The binder covers one face of a ligand-binding domain from a Halobacteriales AsnC/Lrp transcription regulator, where a largely nonpolar stretch of helix lies beside an exposed strand. It is a nanobody, numbered sequentially along its chain. All structures and binding effects here are computed, not measured, and may be mistaken.

Target: MAGTSDPDGSASRREGWPPGERIRELEREGRVDGYVPVLDYDALGMQTVLIRLCVEGDLEDVIAARPDRVTDAYETTGSYDAFLIARFDDLGELNGFLAGLSTDDRVTATTASVVLRTACEHEFARLLD

Starting nanobody: QVQLQESGGGLVQAGGSLRLSCAASGSSFTLLYTGWYRQAPGKEREFVAGINSNGSTDYADSVKGRFTISRDNDTVYLQMNSLKPEDTAVYYCAALFQDRDDPGGLDQYWGQGTQVTVSS

Here is the predicted structure of the unmutated complex.
Amino acid sequence: MAGTSDPDGSASRREGWPPGERIRELEREGRVDGYVPVLDYDALGMQTVLIRLCVEGDLEDVIAARPDRVTDAYETTGSYDAFLIARFDDLGELNGFLAGLSTDDRVTATTASVVLRTACEHEFARLLD
Amino acid sequence: QVQLQESGGGLVQAGGSLRLSCAASGSSFTLLYTGWYRQAPGKEREFVAGINSNGSTDYADSVKGRFTISRDNDTVYLQMNSLKPEDTAVYYCAALFQDRDDPGGLDQYWGQGTQVTVSS
Repeated sequence: MAGTSDPDGSASRREGWPPGERIRELEREGRVDGYVPVLDYDALGMQTVLIRLCVEGDLEDVIAARPDRVTDAYETTGSYDAFLIARFDDLGELNGFLAGLSTDDRVTATTASVVLRTACEHEFARLLD
Repeated sequence: QVQLQESGGGLVQAGGSLRLSCAASGSSFTLLYTGWYRQAPGKEREFVAGINSNGSTDYADSVKGRFTISRDNDTVYLQMNSLKPEDTAVYYCAALFQDRDDPGGLDQYWGQGTQVTVSS
């Protein structure tokens, strides 16, 4: 599970999590694109799956033709063209999602890995000075 | 490698019954989930029924009460009762397998499809 800071300051450093000044500085520089909650997907009963694909055409179009389960998508170097992080409520949704990809003419290869355990996720504080 | 083989399709009169089978063969994999899908000419492939390894099942609304999915080891059955002409389609099974030597690895395999034709 991605780490969560306790706002009451239990295990966090002094001031809890990173100084507001550094975040405000990044905002002024236009380097903050927005804010999202860090979700506990296991507590929501969701299965995280990592999917690699080879795509002929626009990755965005392939994703748009699918149910809204992809939270992150990247075009990558290497043997595959793209890497997706997707979240599913159950194995039937996952099977249906993969079935949709395998029948899409724009998708020429897929491989999937189930996340067994999340070691760390969205730990952006480690990137700040 | 895993192979899925479908059987049990055919021609049947409306109101009749058919039983489809999806048999998995191969080594080094654990069957996690099997889904049945169908595709009528000119239409998109649609979900019919699914069963996971713990026995939990799910059905499309259009088949609830008429179709029953069940599993016996590595073979999944779809019992189709009270068939209607609208059930005419090629039926496919698609299943998720977990690699025993790489528990995070998942593979999906499809069967070749079996034709079901319901005459009025």

At the start, binder Y33, Y37, A94, L96, Q108 and W110 meet the target helix between L91 and S102. Binder G104 and L106, in CDR3, meet the strand at V114.

## Mutant 1

The edit is A to N at position 94, in CDR3, where the alanine's backbone hydrogen-bonds to target N95. In this mutant, the predicted interaction with the target is strengthened.

Binder N94 also hydrogen-bonds to target N95, and its amide plausibly suits this polar spot better than a methyl group does. Binder Y37 gains contact with target A99, and W110 with T103. Meanwhile, binder L96 loses its packing on L91 and N95, and Q108 loses one hydrogen bond to N95. This becomes the working design.

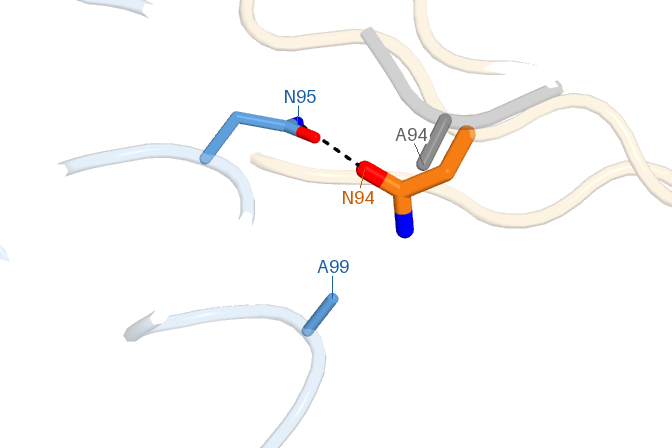
A to N at position 94 near target N95 and A99, with the old side chain gray, the new one orange and target residues blue. Here and below, any dashes link polar atoms that lie close in one sampled model; only those that persist from model to model count as bonds in the text.

## Mutant 2

The edits are Y to T at position 33, in CDR1, and L to W at position 106. The tyrosine rests on target L91, G92 and N95. The leucine packs on target A112 and V114 and shares a backbone hydrogen bond with A112. With both edits in place, the binder is predicted to fall far short of the working design.

No reliable pose emerges. Threonine may cover too little helix, or tryptophan may crowd the strand. Neither edit is kept.

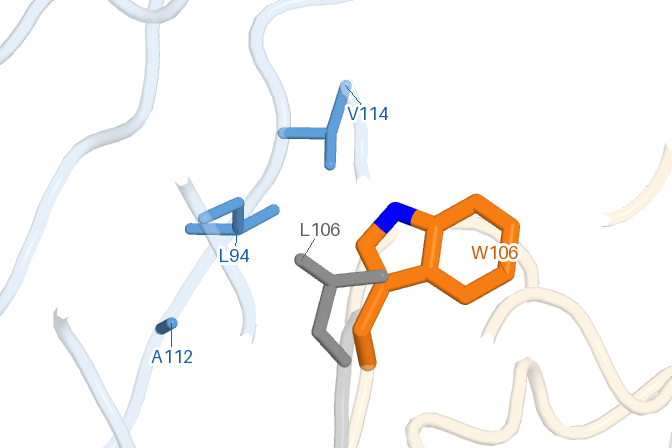
L to W at position 106, overlaid on the earlier pose, with target L94, A112 and V114.

## Mutant 3

The edit is Y to N at position 33, removing the ring that lies over target L91, G92 and N95. With asparagine here, the binder likely ranks far below the working design.

Its placement is uncertain. A glycine such as target G92 leaves a flat patch on a helix, which a broad ring can cover and a short amide probably cannot. Tyrosine stays.

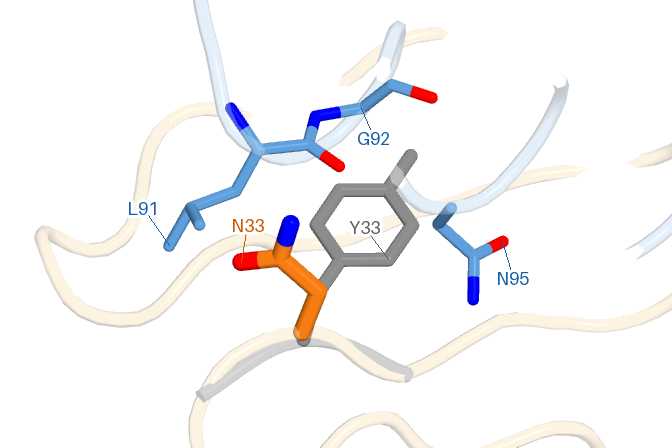
Y to N at position 33, overlaid on the earlier pose, with target L91, G92 and N95.

## Mutant 4

The edit is G to N at position 35, a CDR1 residue with no consistent target contact. Predicted recognition of the target is much poorer.

There is no dependable pose, and lost contacts cannot explain the result. An added side chain might crowd neighboring binder residues 33 and 37. Glycine stays.

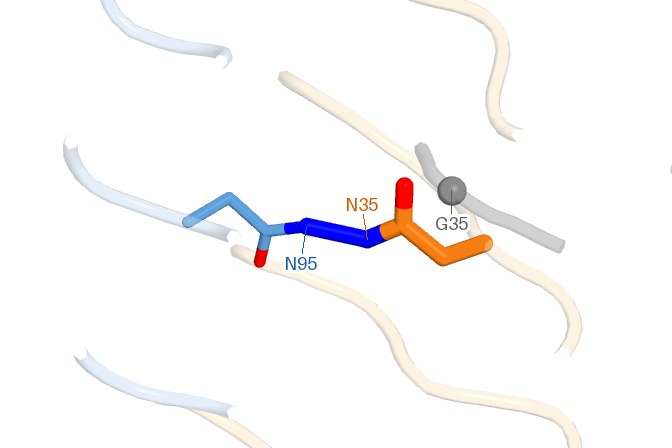
G to N at position 35, with target N95.

## Mutant 5

The edits are Y to N at position 33 and L to F at position 106. The old residues touch the target helix at L91, G92 and N95, and the strand at A112 and V114, respectively. The modelled interaction is greatly weakened.

The binder finds no convincing position. Asparagine at 33 has this effect alone, so the result says little about phenylalanine at 106. Both edits are dropped.

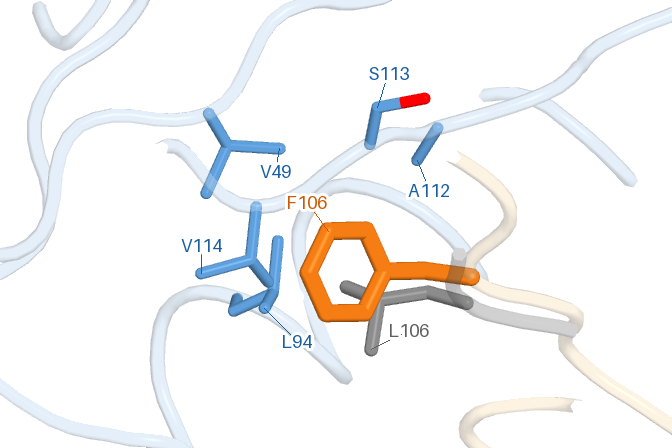
L to F at position 106, overlaid on the earlier pose, with target V49, L94 and A112 to V114.

## Mutant 6

The edits are G to R at position 104 and Q to E at position 108, both in CDR3. The glycine pairs backbone to backbone with target V114. The glutamine hydrogen-bonds to the backbone of target N95 and packs on L98. With these edits, the binder is expected to underperform the working design by a wide margin.

The pose is unresolved. Both edits bring charge to largely nonpolar surface, and glutamate cannot donate a hydrogen bond to a backbone carbonyl. Either could be responsible, and neither is kept.

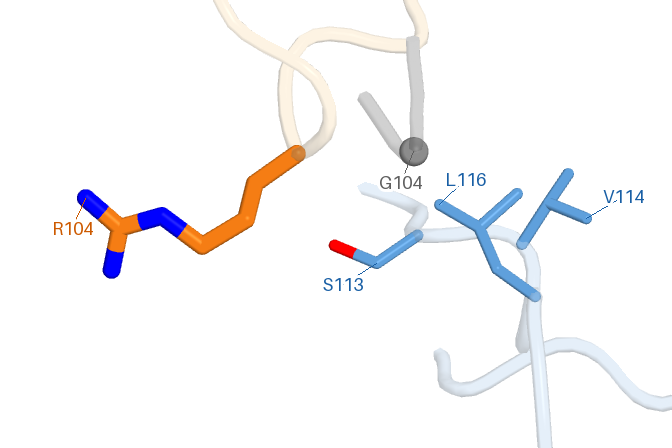
G to R at position 104, overlaid on the earlier pose, with target S113, V114 and L116.

## Mutant 7

The edit is Y to I at position 33, again the residue covering target L91, G92 and N95. With isoleucine, the binder likely ranks far below the working design.

No trustworthy pose results. Nonpolar character alone seems insufficient, perhaps because a branched side chain lacks the ring's reach and flat face. The edit is discarded.

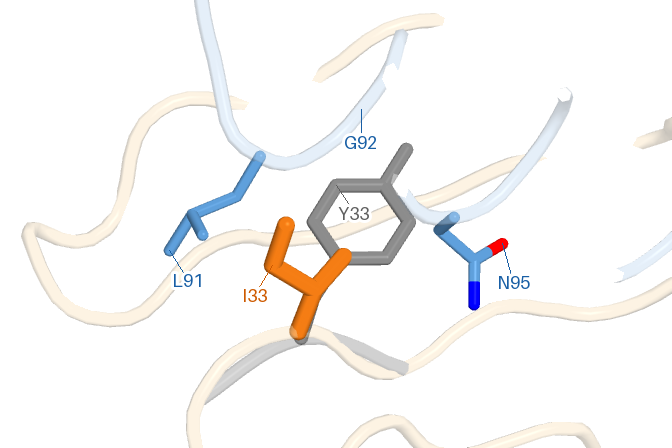
Y to I at position 33, overlaid on the earlier pose, with target L91, G92 and N95.

## Mutant 8

The edits are L to I at position 32 and Y to G at position 33. The CDR1 leucine only grazes target L91, while the tyrosine spans L91, G92 and N95. Computed recognition is far poorer.

The binding arrangement is unclear. Losing the whole side chain at 33 is the likelier cause, although the edits are not tested separately. Neither carries forward.

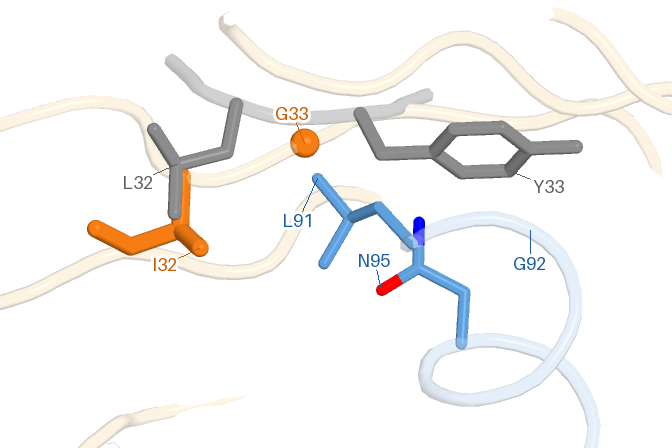
L to I at position 32 and Y to G at position 33, with target L91, G92 and N95.

## Mutant 9

The edit is Y to H at position 33, exchanging the ring on target L91, G92 and N95 for another aromatic ring. The predicted interaction is sharply weakened.

Again there is no reliable pose. Histidine is smaller and more polar than tyrosine. Every replacement so far is smaller, which suggests that this patch needs broad coverage. Tyrosine remains.

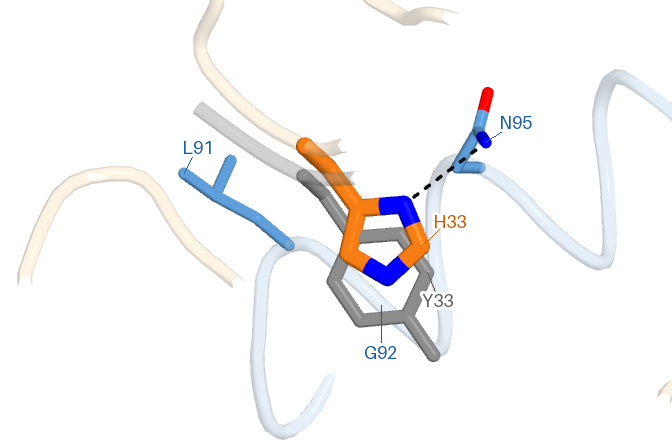
Y to H at position 33, with target L91, G92 and N95.

## Mutant 10

The edits are S to G at position 28 and G to A at position 104. The CDR1 serine has no lasting target contact, and the glycine shares a backbone hydrogen bond with target V114. With both in place, the binder is predicted to outperform the working design.

Binder A104 keeps that bond and adds packing on target L116, while G28 makes no steady contact. A methyl group meeting a leucine is a plausible explanation, but the contribution of each edit is unknown. Both enter the working design.

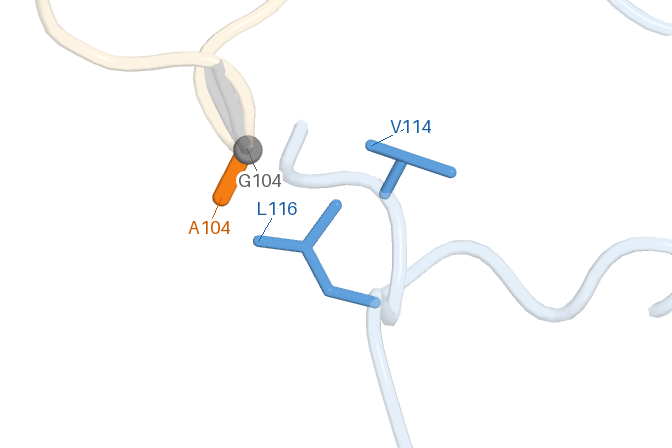
G to A at position 104, with target V114 and L116.

## Mutant 11

The edit is N to Y at position 94, where the binder's asparagine hydrogen-bonds to target N95. With tyrosine, the binder likely ranks far below the working design.

The complex has no well-defined pose. This position accommodates alanine and asparagine, so a large ring probably does not fit against the helix. Asparagine stays.

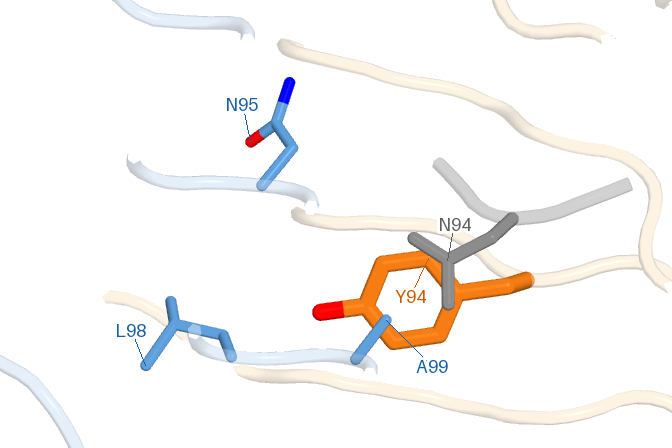
N to Y at position 94, with target N95, L98 and A99.

## Mutant 12

The edit is Q to F at position 108. In the working design, the glutamine hydrogen-bonds to the backbone of target N95 and A99 and rests on L98. Predicted recognition is better.

Binder F108 gives up those hydrogen bonds and packs on target L98 and A99. Binder L96 regains contact with N95, while L32 loses contact with L91. Burying nonpolar helix surface appears to be worth more here than the polar bonds. The edit joins the working design.

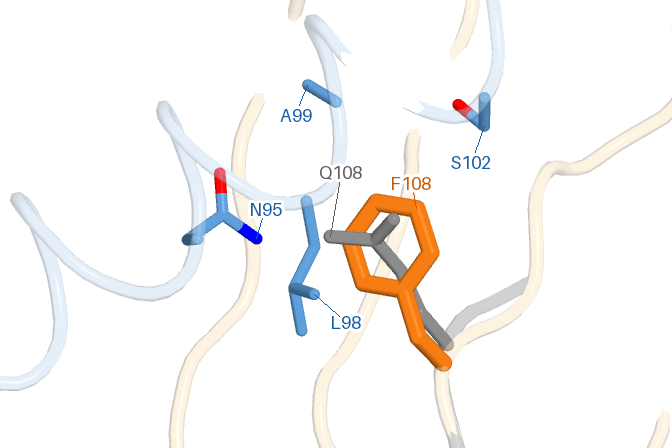
Q to F at position 108, with target N95, L98, A99 and S102.

## Mutant 13

The edits are D to Y at position 102 and G to D at position 105, both in CDR3. The aspartate has no regular target contact, and the glycine just brushes target A112. The modelled interaction is preserved at about the same level.

Binder Y102 also lacks steady contact, and D105 only skims target A112 and S113. Both side chains probably face mostly solvent. The working design is unchanged.

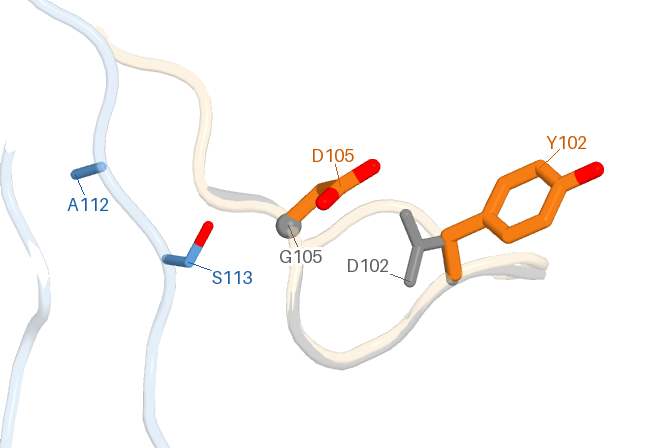
D to Y at position 102 and G to D at position 105, with target A112 and S113.

## Mutant 14

The edit is N to Y at position 94, now with F108 present. The asparagine still hydrogen-bonds to target N95. With tyrosine in place, the binder is predicted to trail the working design by far.

As before, no credible pose appears, consistent with limited room at 94 whether 108 is glutamine or phenylalanine. The edit is dropped.

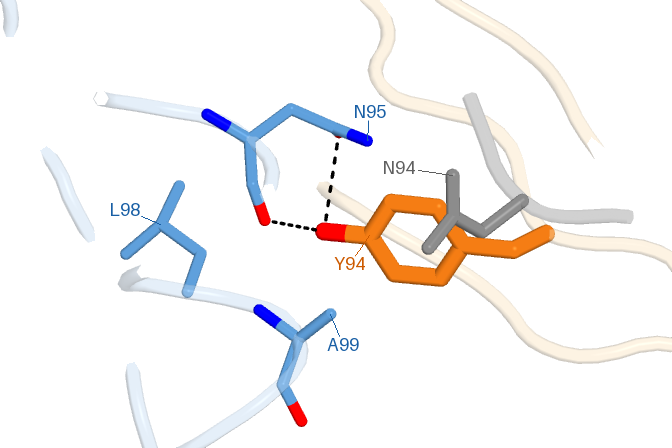
N to Y at position 94, with target N95, L98 and A99.

## Mutant 15

The edits are N to F at position 52, in CDR2, and A to E at position 104. The asparagine lightly touches target L91. The alanine pairs with the backbone of target V114 and packs on L116. With these edits, the binder likely ranks far below the working design.

Its pose is undetermined. Glutamate, like arginine earlier, may be too long and charged for this nonpolar spot, but the ring at 52 could also be responsible. Neither edit is kept.

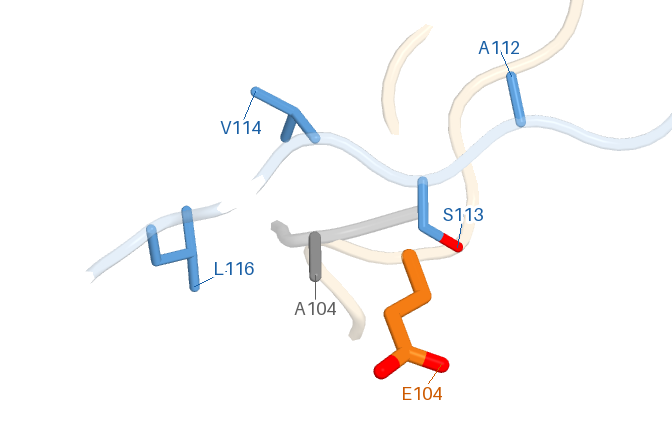
A to E at position 104, overlaid on the earlier pose, with target A112 to V114 and L116.

## What this target wants

The best design is mutant 12, carrying G28, N94, A104 and F108. It is predicted to bind far better than the starting nanobody, with moderate confidence in the modelled interface.

Final nanobody: QVQLQESGGGLVQAGGSLRLSCAASGSGFTLLYTGWYRQAPGKEREFVAGINSNGSTDYADSVKGRFTISRDNDTVYLQMNSLKPEDTAVYYCNALFQDRDDPAGLDFYWGQGTQVTVSS

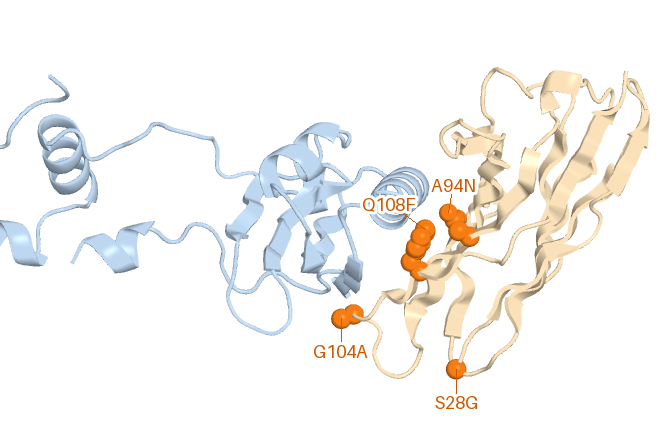
The whole final complex, with the target pale blue, the binder pale orange and side chains that differ from the start as orange spheres.

On the helix, the predictions favor binder Y33 over target L91 and G92, a compact polar N94 bonded to target N95, and a nonpolar F108 on target L98 and A99. Binder Y37, R45, L96 and W110 complete this contact, though they are never varied. On the strand, the favored design pairs the backbones of binder A104 and L106 with target V114 and A112, adding modest nonpolar packing on those residues and L116.

The predictions argue against smaller residues at binder position 33, asparagine in place of glycine at 35, and a bulky ring at 94. Charge at 104 or 108 is also suspect, though tested only alongside other edits, and rings at 106 remain unproven.